The surface this binder covers is one face of a helix, where small and oily side chains lie among charged ones, together with the loops beside it. It belongs to a GNAT family N-acetyltransferase from a Rhodospirillaceae bacterium.

Target sequence: MNTALQTLETERLILRPFVAADLAALTPIYGDAAVMAIRKLGVQTPAQTELELVAIIDHWARHGFGLWAVLDRRGGALLGECGLRYRAPVQAEDSEIEISYGLATAAWGRGLATEASLAAMAHGFDVIGLTEIVAVAKASNQASHWVMEKLGMHLAETWGRDGLGRVKYIVNAEEFKKPAMRKTIHEAL

The starting design, a 64-residue minibinder: PPKGFPGYERGPLPLEDLLEYLFAMVDEGYSREEIIEVIRRNVRNPREQRIILKILEEYIKAKQ

In silico complex, binder last:
């Protein structure tokens, strides 16, 4: 796989495809209780993190896009993951494509999830040619809702009950590329 | 088994939901053969299958 062709750069970040050697740096991130508090199964064992990494790399190999390793542009430290994947990779052709991210606590509160996600989504729409991207989150995960709104996504569906509540946000390529969403705010002047 | 198996109602099973389902199968005493069949049905990559089996073995040991 030629990672140089699929590397994204932002003001503060480098996003590159994951490689197997990333396992050592990724393991403590997914072993962190604060990072994983919103996940169904909580913190991951090293074997569970290995499964996740193998699946991420396989997704890149099969589809030409996936979850990026998110690196701090200064010093290259792995901060976590961000990117695009089929929600149901076994039968990917019939499933929605979601934006997903998970960053170490040191990266929180700095707008980095939004910065990474915006770059990933622009690549998905502009380079991969995706037509629509979704995000699914727990209803209680307010931080993810704020990120989705900053990405220009809108609430499409709510589902579940009693702590199992979920929300689905959605955006299509035309809505994402439309400067008028930002211009609409200015045009109201 | 968990209510409303994800693979039947909303399409194929995400790996996290598959692991949750497999842990429940272990807890309920399903045979190794039955568990392997669920893995094979939901996971095409043989390397992922082997890692899932390792995860289940660790889960079983942790409950002893």

All structures and binding effects here come from computation, not experiment. Each candidate carries substitutions in the binder and is compared with the parent sequence, the best design up to that point.

Q: The binder's Glu20, in helix 1, lies against target Lys40 and Leu41 and forms a salt bridge with the lysine. Its Asn45 grazes target Val54 and Asp58, and its Glu58 grazes target Thr45 and Ala47. What does E20N/N45H/E58Q do?

A: Predicted affinity falls, and the candidate has no reliable placement on the target. Two negative charges disappear, but the loss cannot be assigned to any one substitution.

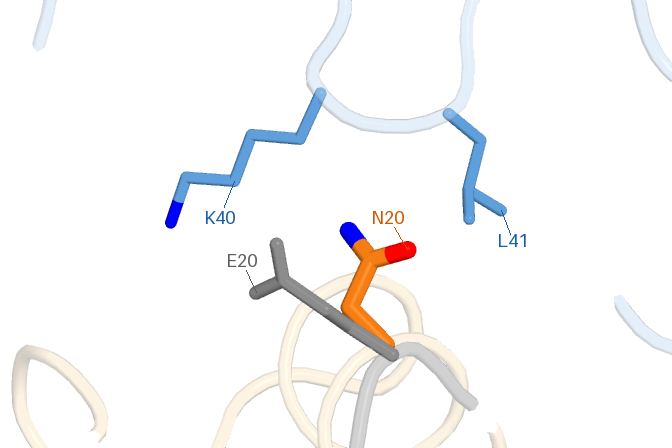
E20N beside target Lys40 and Leu41, with the old side chain gray, the new one orange and target residues blue. The close-ups each come from a single predicted structure, whose polar contacts are dashed; a bond that most other predictions lack is treated as absent in the text.

Q: Arg10 sits in a binder loop and has no lasting contact with the target. Does R10I matter?

A: It is predicted to boost binding, and becomes the parent sequence. Ile10 only brushes target Gln91, but the backbones of binder Gly11 and Leu13 now hydrogen-bond to that glutamine, and binder Pro12 meets target Ala92. The benefit may come from how the loop settles.

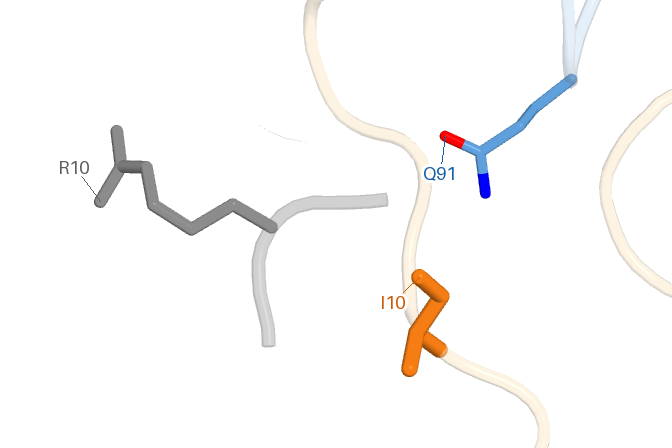
R10I near target Gln91, with the old binder laid onto the new pose.

Q: Binder Ile10 brushes target Gln91. In helix 3, Lys54 rests on target Ala47, and Ile55 covers target Ala47, Gln48 and Leu51. How does I10P/K54W/I55V fare?

A: Predicted affinity falls sharply, and no dependable complex emerges. A stiffer loop, a bulky tryptophan or the shorter reach of valine could each contribute.

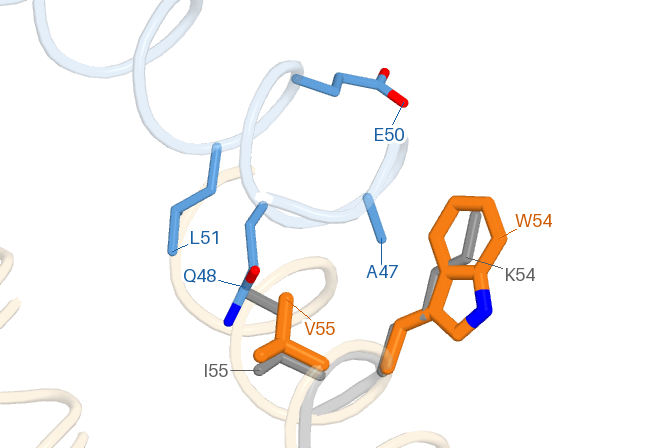
I55V and K54W with target Ala47, Gln48, Glu50 and Leu51.

Q: The binder's loop residue Leu13 hydrogen-bonds to target Gln91 through its backbone. What follows from L13F?

A: The substitution is predicted to impair binding. Phe13 holds no stable contact, the binder shifts, and binder Gly11 and Asn42 also lose their hydrogen bonds to target Gln91. The ring may not fit the loop's previous arrangement.

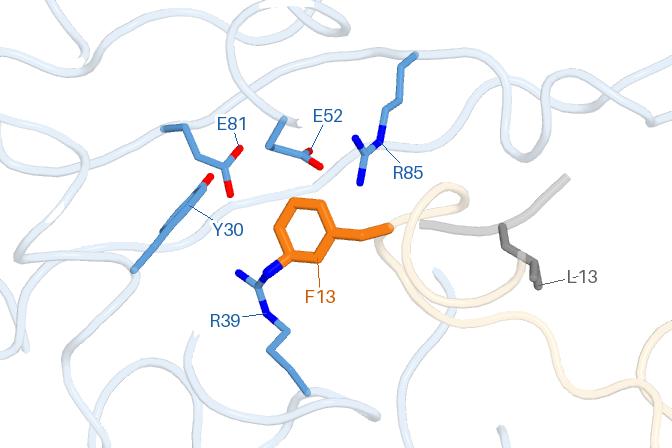
L13F with target Tyr30, Arg39, Glu52, Glu81 and Arg85, the old binder laid onto the new pose.

Q: Glu48, in binder helix 3, lies across target Leu51, Val54 and Ala55, close to the negative charge of target Asp58. What about E48M?

A: Predicted affinity rises, and this candidate becomes the parent sequence. Met48 covers the same hydrophobic patch without the repulsion, probably a better match on both grounds. Binder Pro12 moves from target Ala92 to Gln91, and the loop's backbone bonds to Gln91 vanish, so they appear dispensable.

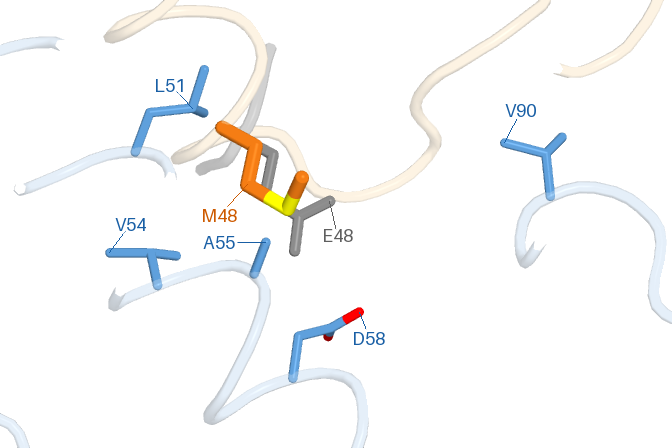
E48M with target Leu51, Val54, Ala55, Asp58 and Val90.

Q: Binder Ile10 in the loop, Glu37 in helix 2 and Glu57 in helix 3 now all lack persistent target contacts. What is the effect of I10N/E37K/E57D?

A: Together they are predicted to improve binding, and all are carried forward. None of the new side chains engages the target. Elsewhere, binder Pro14 meets target Ala88 and binder Ile51 meets target Val54, while binder Pro12 leaves target Gln91. The effect seems indirect, and no single substitution can take the credit.

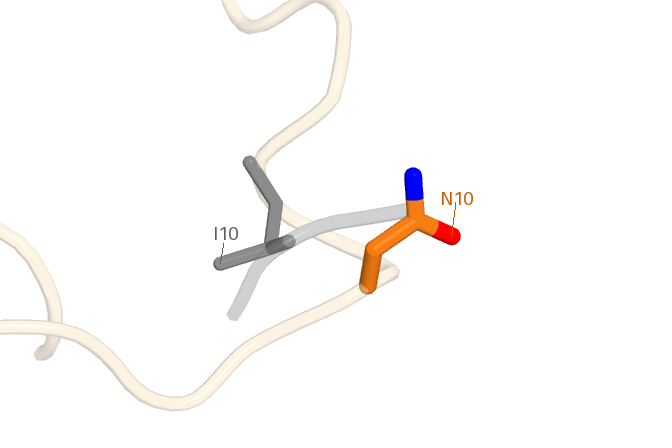
I10N, with no target residue close enough to be drawn.

Q: Glu16, in binder helix 1, nestles against target Lys40 and Leu41 and hydrogen-bonds to their backbone. What happens with E16G?

A: It is predicted to diminish binding. Gly16 just skims target Leu41, while binder Pro14 loses target Ala88 and binder Glu20 loses target Leu41. Glycine has no side chain to accept hydrogen bonds and may also loosen the helix.

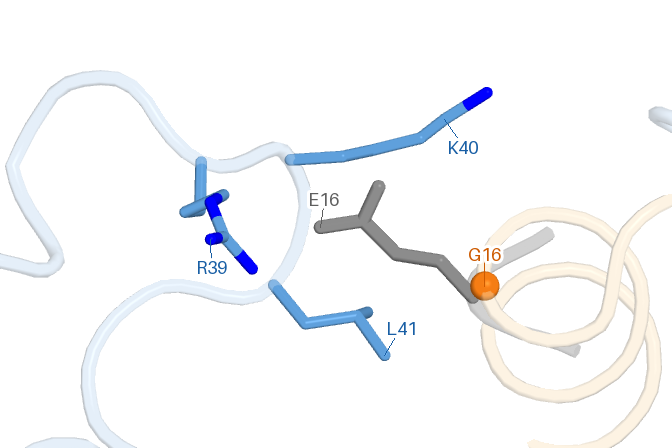
E16G beside target Arg39, Lys40 and Leu41.

Q: Binder Leu15, also in helix 1, rests on target Leu51. How does L15F compare?

A: Predicted affinity falls. Phe15 reaches target Ala55 and Pro89 as well as Leu51, and binder Phe23 meets target Leu41. However, binder Glu16 loses its hold on target Lys40, and binder Pro14 leaves target Ala88. The larger ring seems to win contacts at its neighbours' expense.

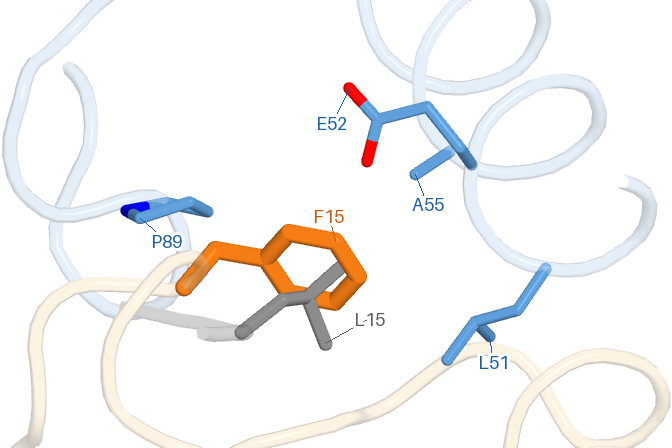
L15F with target Leu51, Glu52, Ala55 and Pro89.

Q: Binder Leu15, Met48 and Ile55 all touch target Leu51, with Met48 extending to target Val54 and Ala55, and Ile55 to target Ala47 and Gln48. Where does L15M/M48L/I55Y lead?

A: To a large drop in predicted affinity, with no trustworthy binding arrangement. All three positions stay largely hydrophobic, so shape probably matters too, though the individual effects cannot be separated.

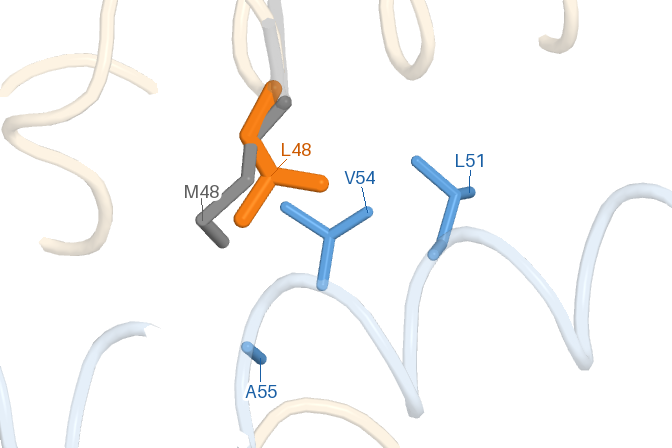
M48L with target Leu51, Val54 and Ala55.

Q: Arg47, in binder helix 3, forms a salt bridge with target Glu50 and leans on target Val54. What does the charge reversal R47E do?

A: Predicted affinity is essentially unchanged, and the parent sequence stays. Glu47 keeps the contact with target Val54 but sits near the like charge of target Glu50, and binder Pro12 regains target Gln91. The salt bridge may be worth little, as is common for pairs exposed to water.

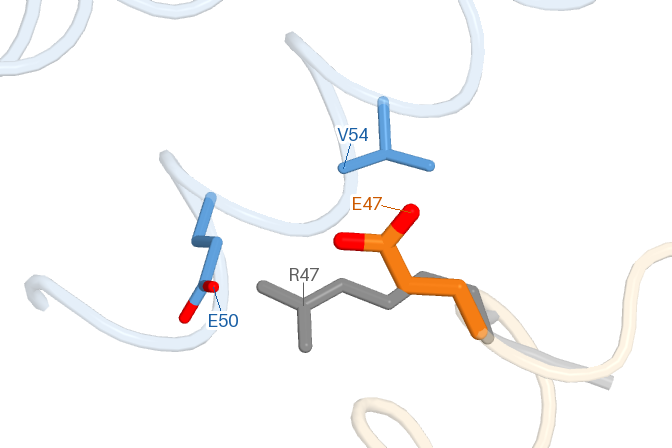
R47E beside target Glu50 and Val54.

Q: Binder Met48 spans target Leu51, Val54 and Ala55. How does M48Q perform?

A: This substitution is predicted to impair binding. Gln48 touches the same residues and is uncharged, but its polar amide probably suits the oily patch less well. That suggests methionine offers more than relief from charge repulsion.

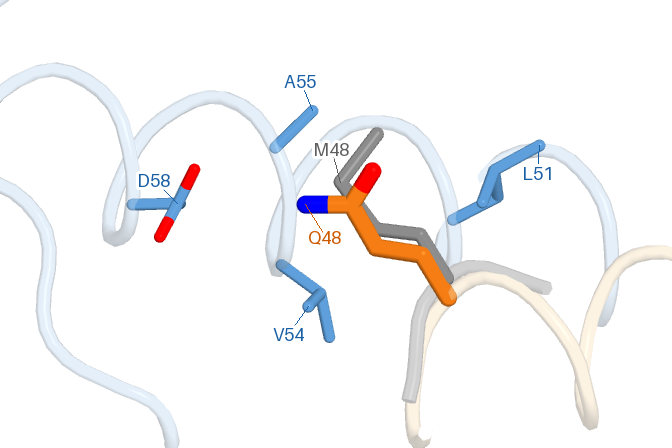
M48Q with target Leu51, Val54, Ala55 and Asp58.

Q: Binder Glu16 hydrogen-bonds to the backbone of target Lys40 and Leu41, binder Leu19 touches target Leu41 and Leu51, and binder Arg47 contacts target Glu50 and Val54. What comes of E16Q/L19F/R47E?

A: The combination is predicted to diminish binding greatly. Gln16 disengages, Phe19 keeps only target Leu51, and binder Glu20 loses target Lys40 and Leu41. Glu47 again touches target Val54 near Glu50. Since R47E alone was neutral, the helix 1 substitutions are the likelier cause.

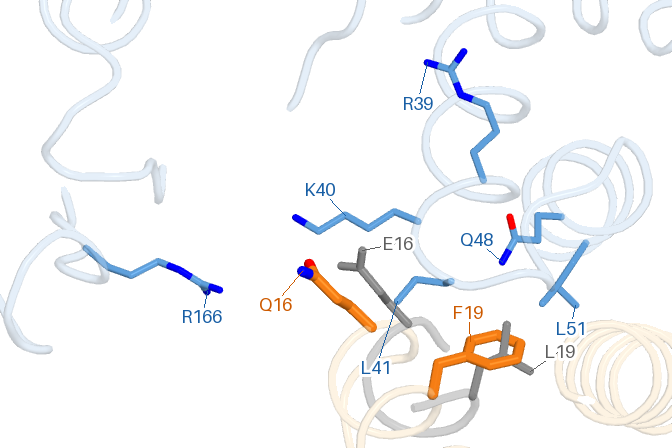
E16Q and L19F with target Arg39, Lys40, Leu41, Gln48, Leu51 and Arg166.

Q: Binder Glu20 touches target Leu41 and pairs with the charge of target Lys40. What does E20T change?

A: Predicted affinity holds about level, so the parent sequence is kept. Thr20 still touches target Lys40 without a salt bridge, and binder Phe23 takes up contact with target Leu41, perhaps compensating. A negative charge here appears optional.

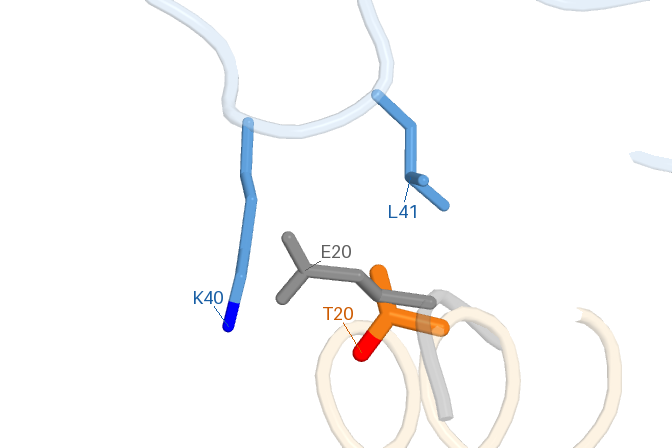
E20T beside target Lys40 and Leu41.

Q: Binder Ile55 sits over target Ala47, Gln48 and Leu51. What is the result of I55K?

A: Predicted affinity falls steeply, and the binder finds no convincing position. Lysine likely brings a charge into a mostly nonpolar contact while giving up isoleucine's branched shape. The earlier candidates with valine or tyrosine here also fared badly, but only this one isolates the position.

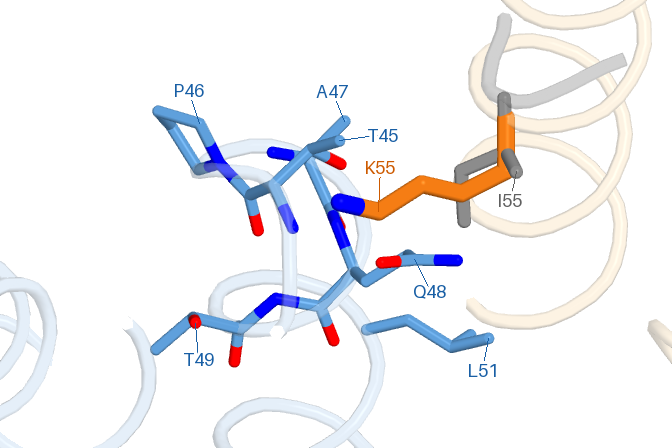
I55K laid onto the earlier design's pose, with target Thr45, Pro46, Ala47, Gln48, Thr49 and Leu51.

Q: Binder Glu16 bonds to the backbone of target Lys40 and Leu41, binder Asp17 forms a salt bridge with that lysine, and binder Arg47 contacts target Glu50 and Val54. How does E16M/D17Y/R47N turn out?

A: It is predicted to impair binding severely. Met16 and Tyr17 make no lasting contacts, Asn47 only grazes target Val54, and binder Glu20 lets go of target Lys40. Removing two acidic side chains plausibly releases the target loop, although neither is isolated here.

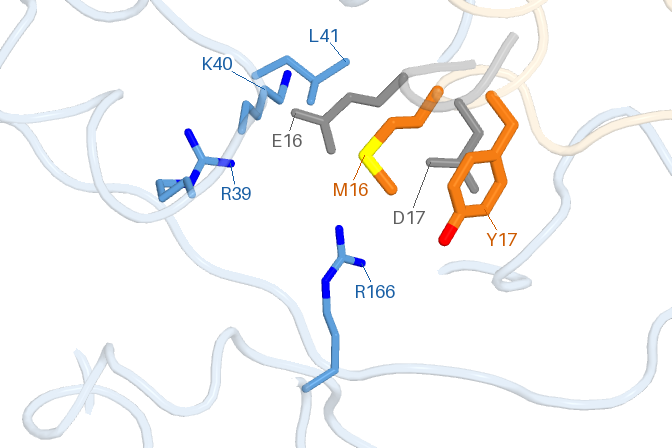
E16M and D17Y with target Arg39, Lys40, Leu41 and Arg166.

Q: The binder's loop residue Pro14 touches target Ala88, its Glu20 meets target Lys40 and Leu41, and its Ile55 covers target Ala47, Gln48 and Leu51. What about P14R/E20D/I55F?

A: Predicted affinity falls a long way, with no credible model of the complex. Replacing Ile55 is again a suspect, but the loss of proline's rigidity or the shorter acid at position 20 could also contribute.

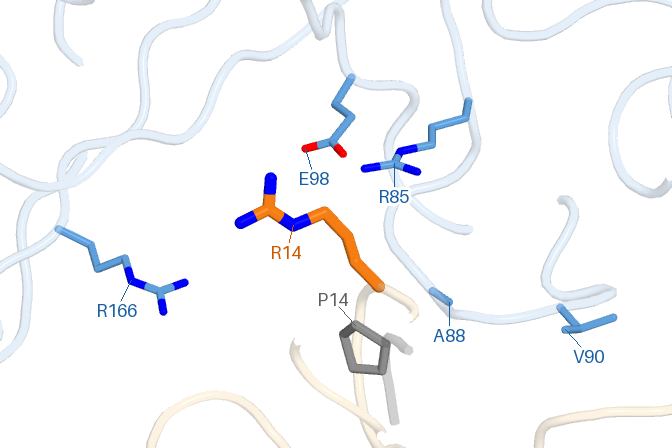
P14R with target Arg85, Ala88, Val90, Glu98 and Arg166.

Q: From within helix 1, binder Glu20 reaches target Lys40 and Leu41. What does E20P do?

A: It is predicted to diminish binding. Pro20 touches only target Leu41, and binder Glu16 loses its hydrogen bonds to the target backbone. Since threonine was tolerated, the likely problem is that proline distorts the helix, rather than that the charge is missing.

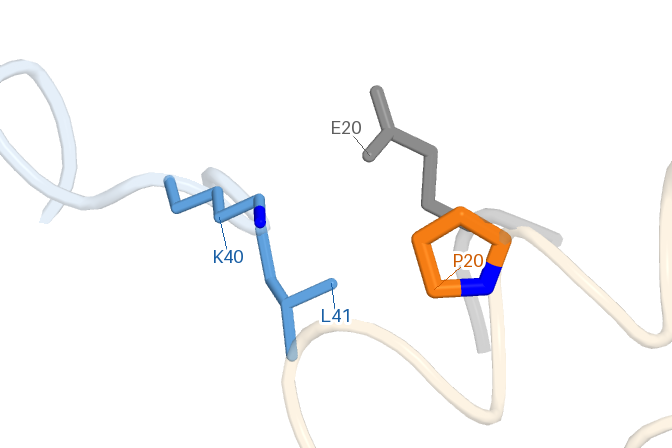
E20P beside target Lys40 and Leu41.

Q: Binder Met48 stretches over target Leu51, Val54 and Ala55. How does M48V fare?

A: Predicted affinity falls dramatically. Val48 scarcely reaches target Leu51 and Val54 and misses Ala55. Valine is hydrophobic but probably too short, and it is less comfortable in a helix than methionine.

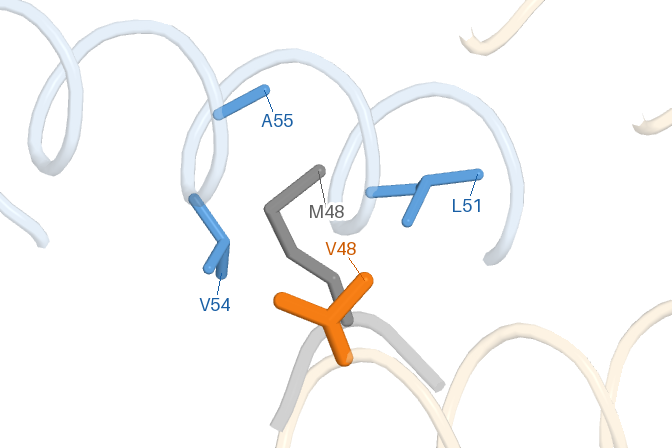
M48V with target Leu51, Val54 and Ala55.

The best design overall carries R10N/E37K/E48M/E57D relative to the start. It is predicted to bind far better than the starting design, with a confidently modelled interface.

Final sequence: PPKGFPGYENGPLPLEDLLEYLFAMVDEGYSREEIIKVIRRNVRNPRMQRIILKILDEYIKAKQ

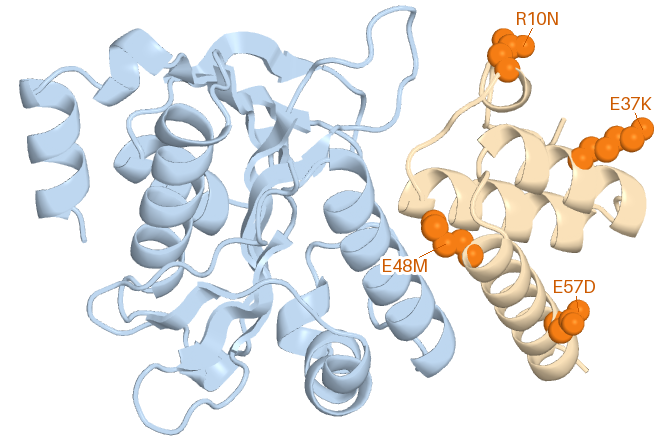
The whole final complex, with the target pale blue, the binder pale orange and side chains that differ from the start as orange spheres.

The predictions favor a well-fitted hydrophobic cover for target Leu51 and its neighbours, supplied by binder Leu15, Leu19, Met48, Ile51, Ile52 and Ile55. Position 48 does best with a long, flexible, nonpolar side chain, and less well with an acidic, polar or short one. Position 55 is best left as isoleucine, and position 15 prefers leucine to phenylalanine.

At the target's Lys40 and Leu41 loop, the predictions favor glutamate at binder position 16 to bond with the backbone, on an undistorted helix 1. Binder Asp17 adds a salt bridge there, though it was never changed alone. The salt bridges from binder positions 20 and 47 appear individually expendable. The substitutions to avoid are glycine at 16, proline at 20, lysine at 55 and aromatic bulk at 13 or 15.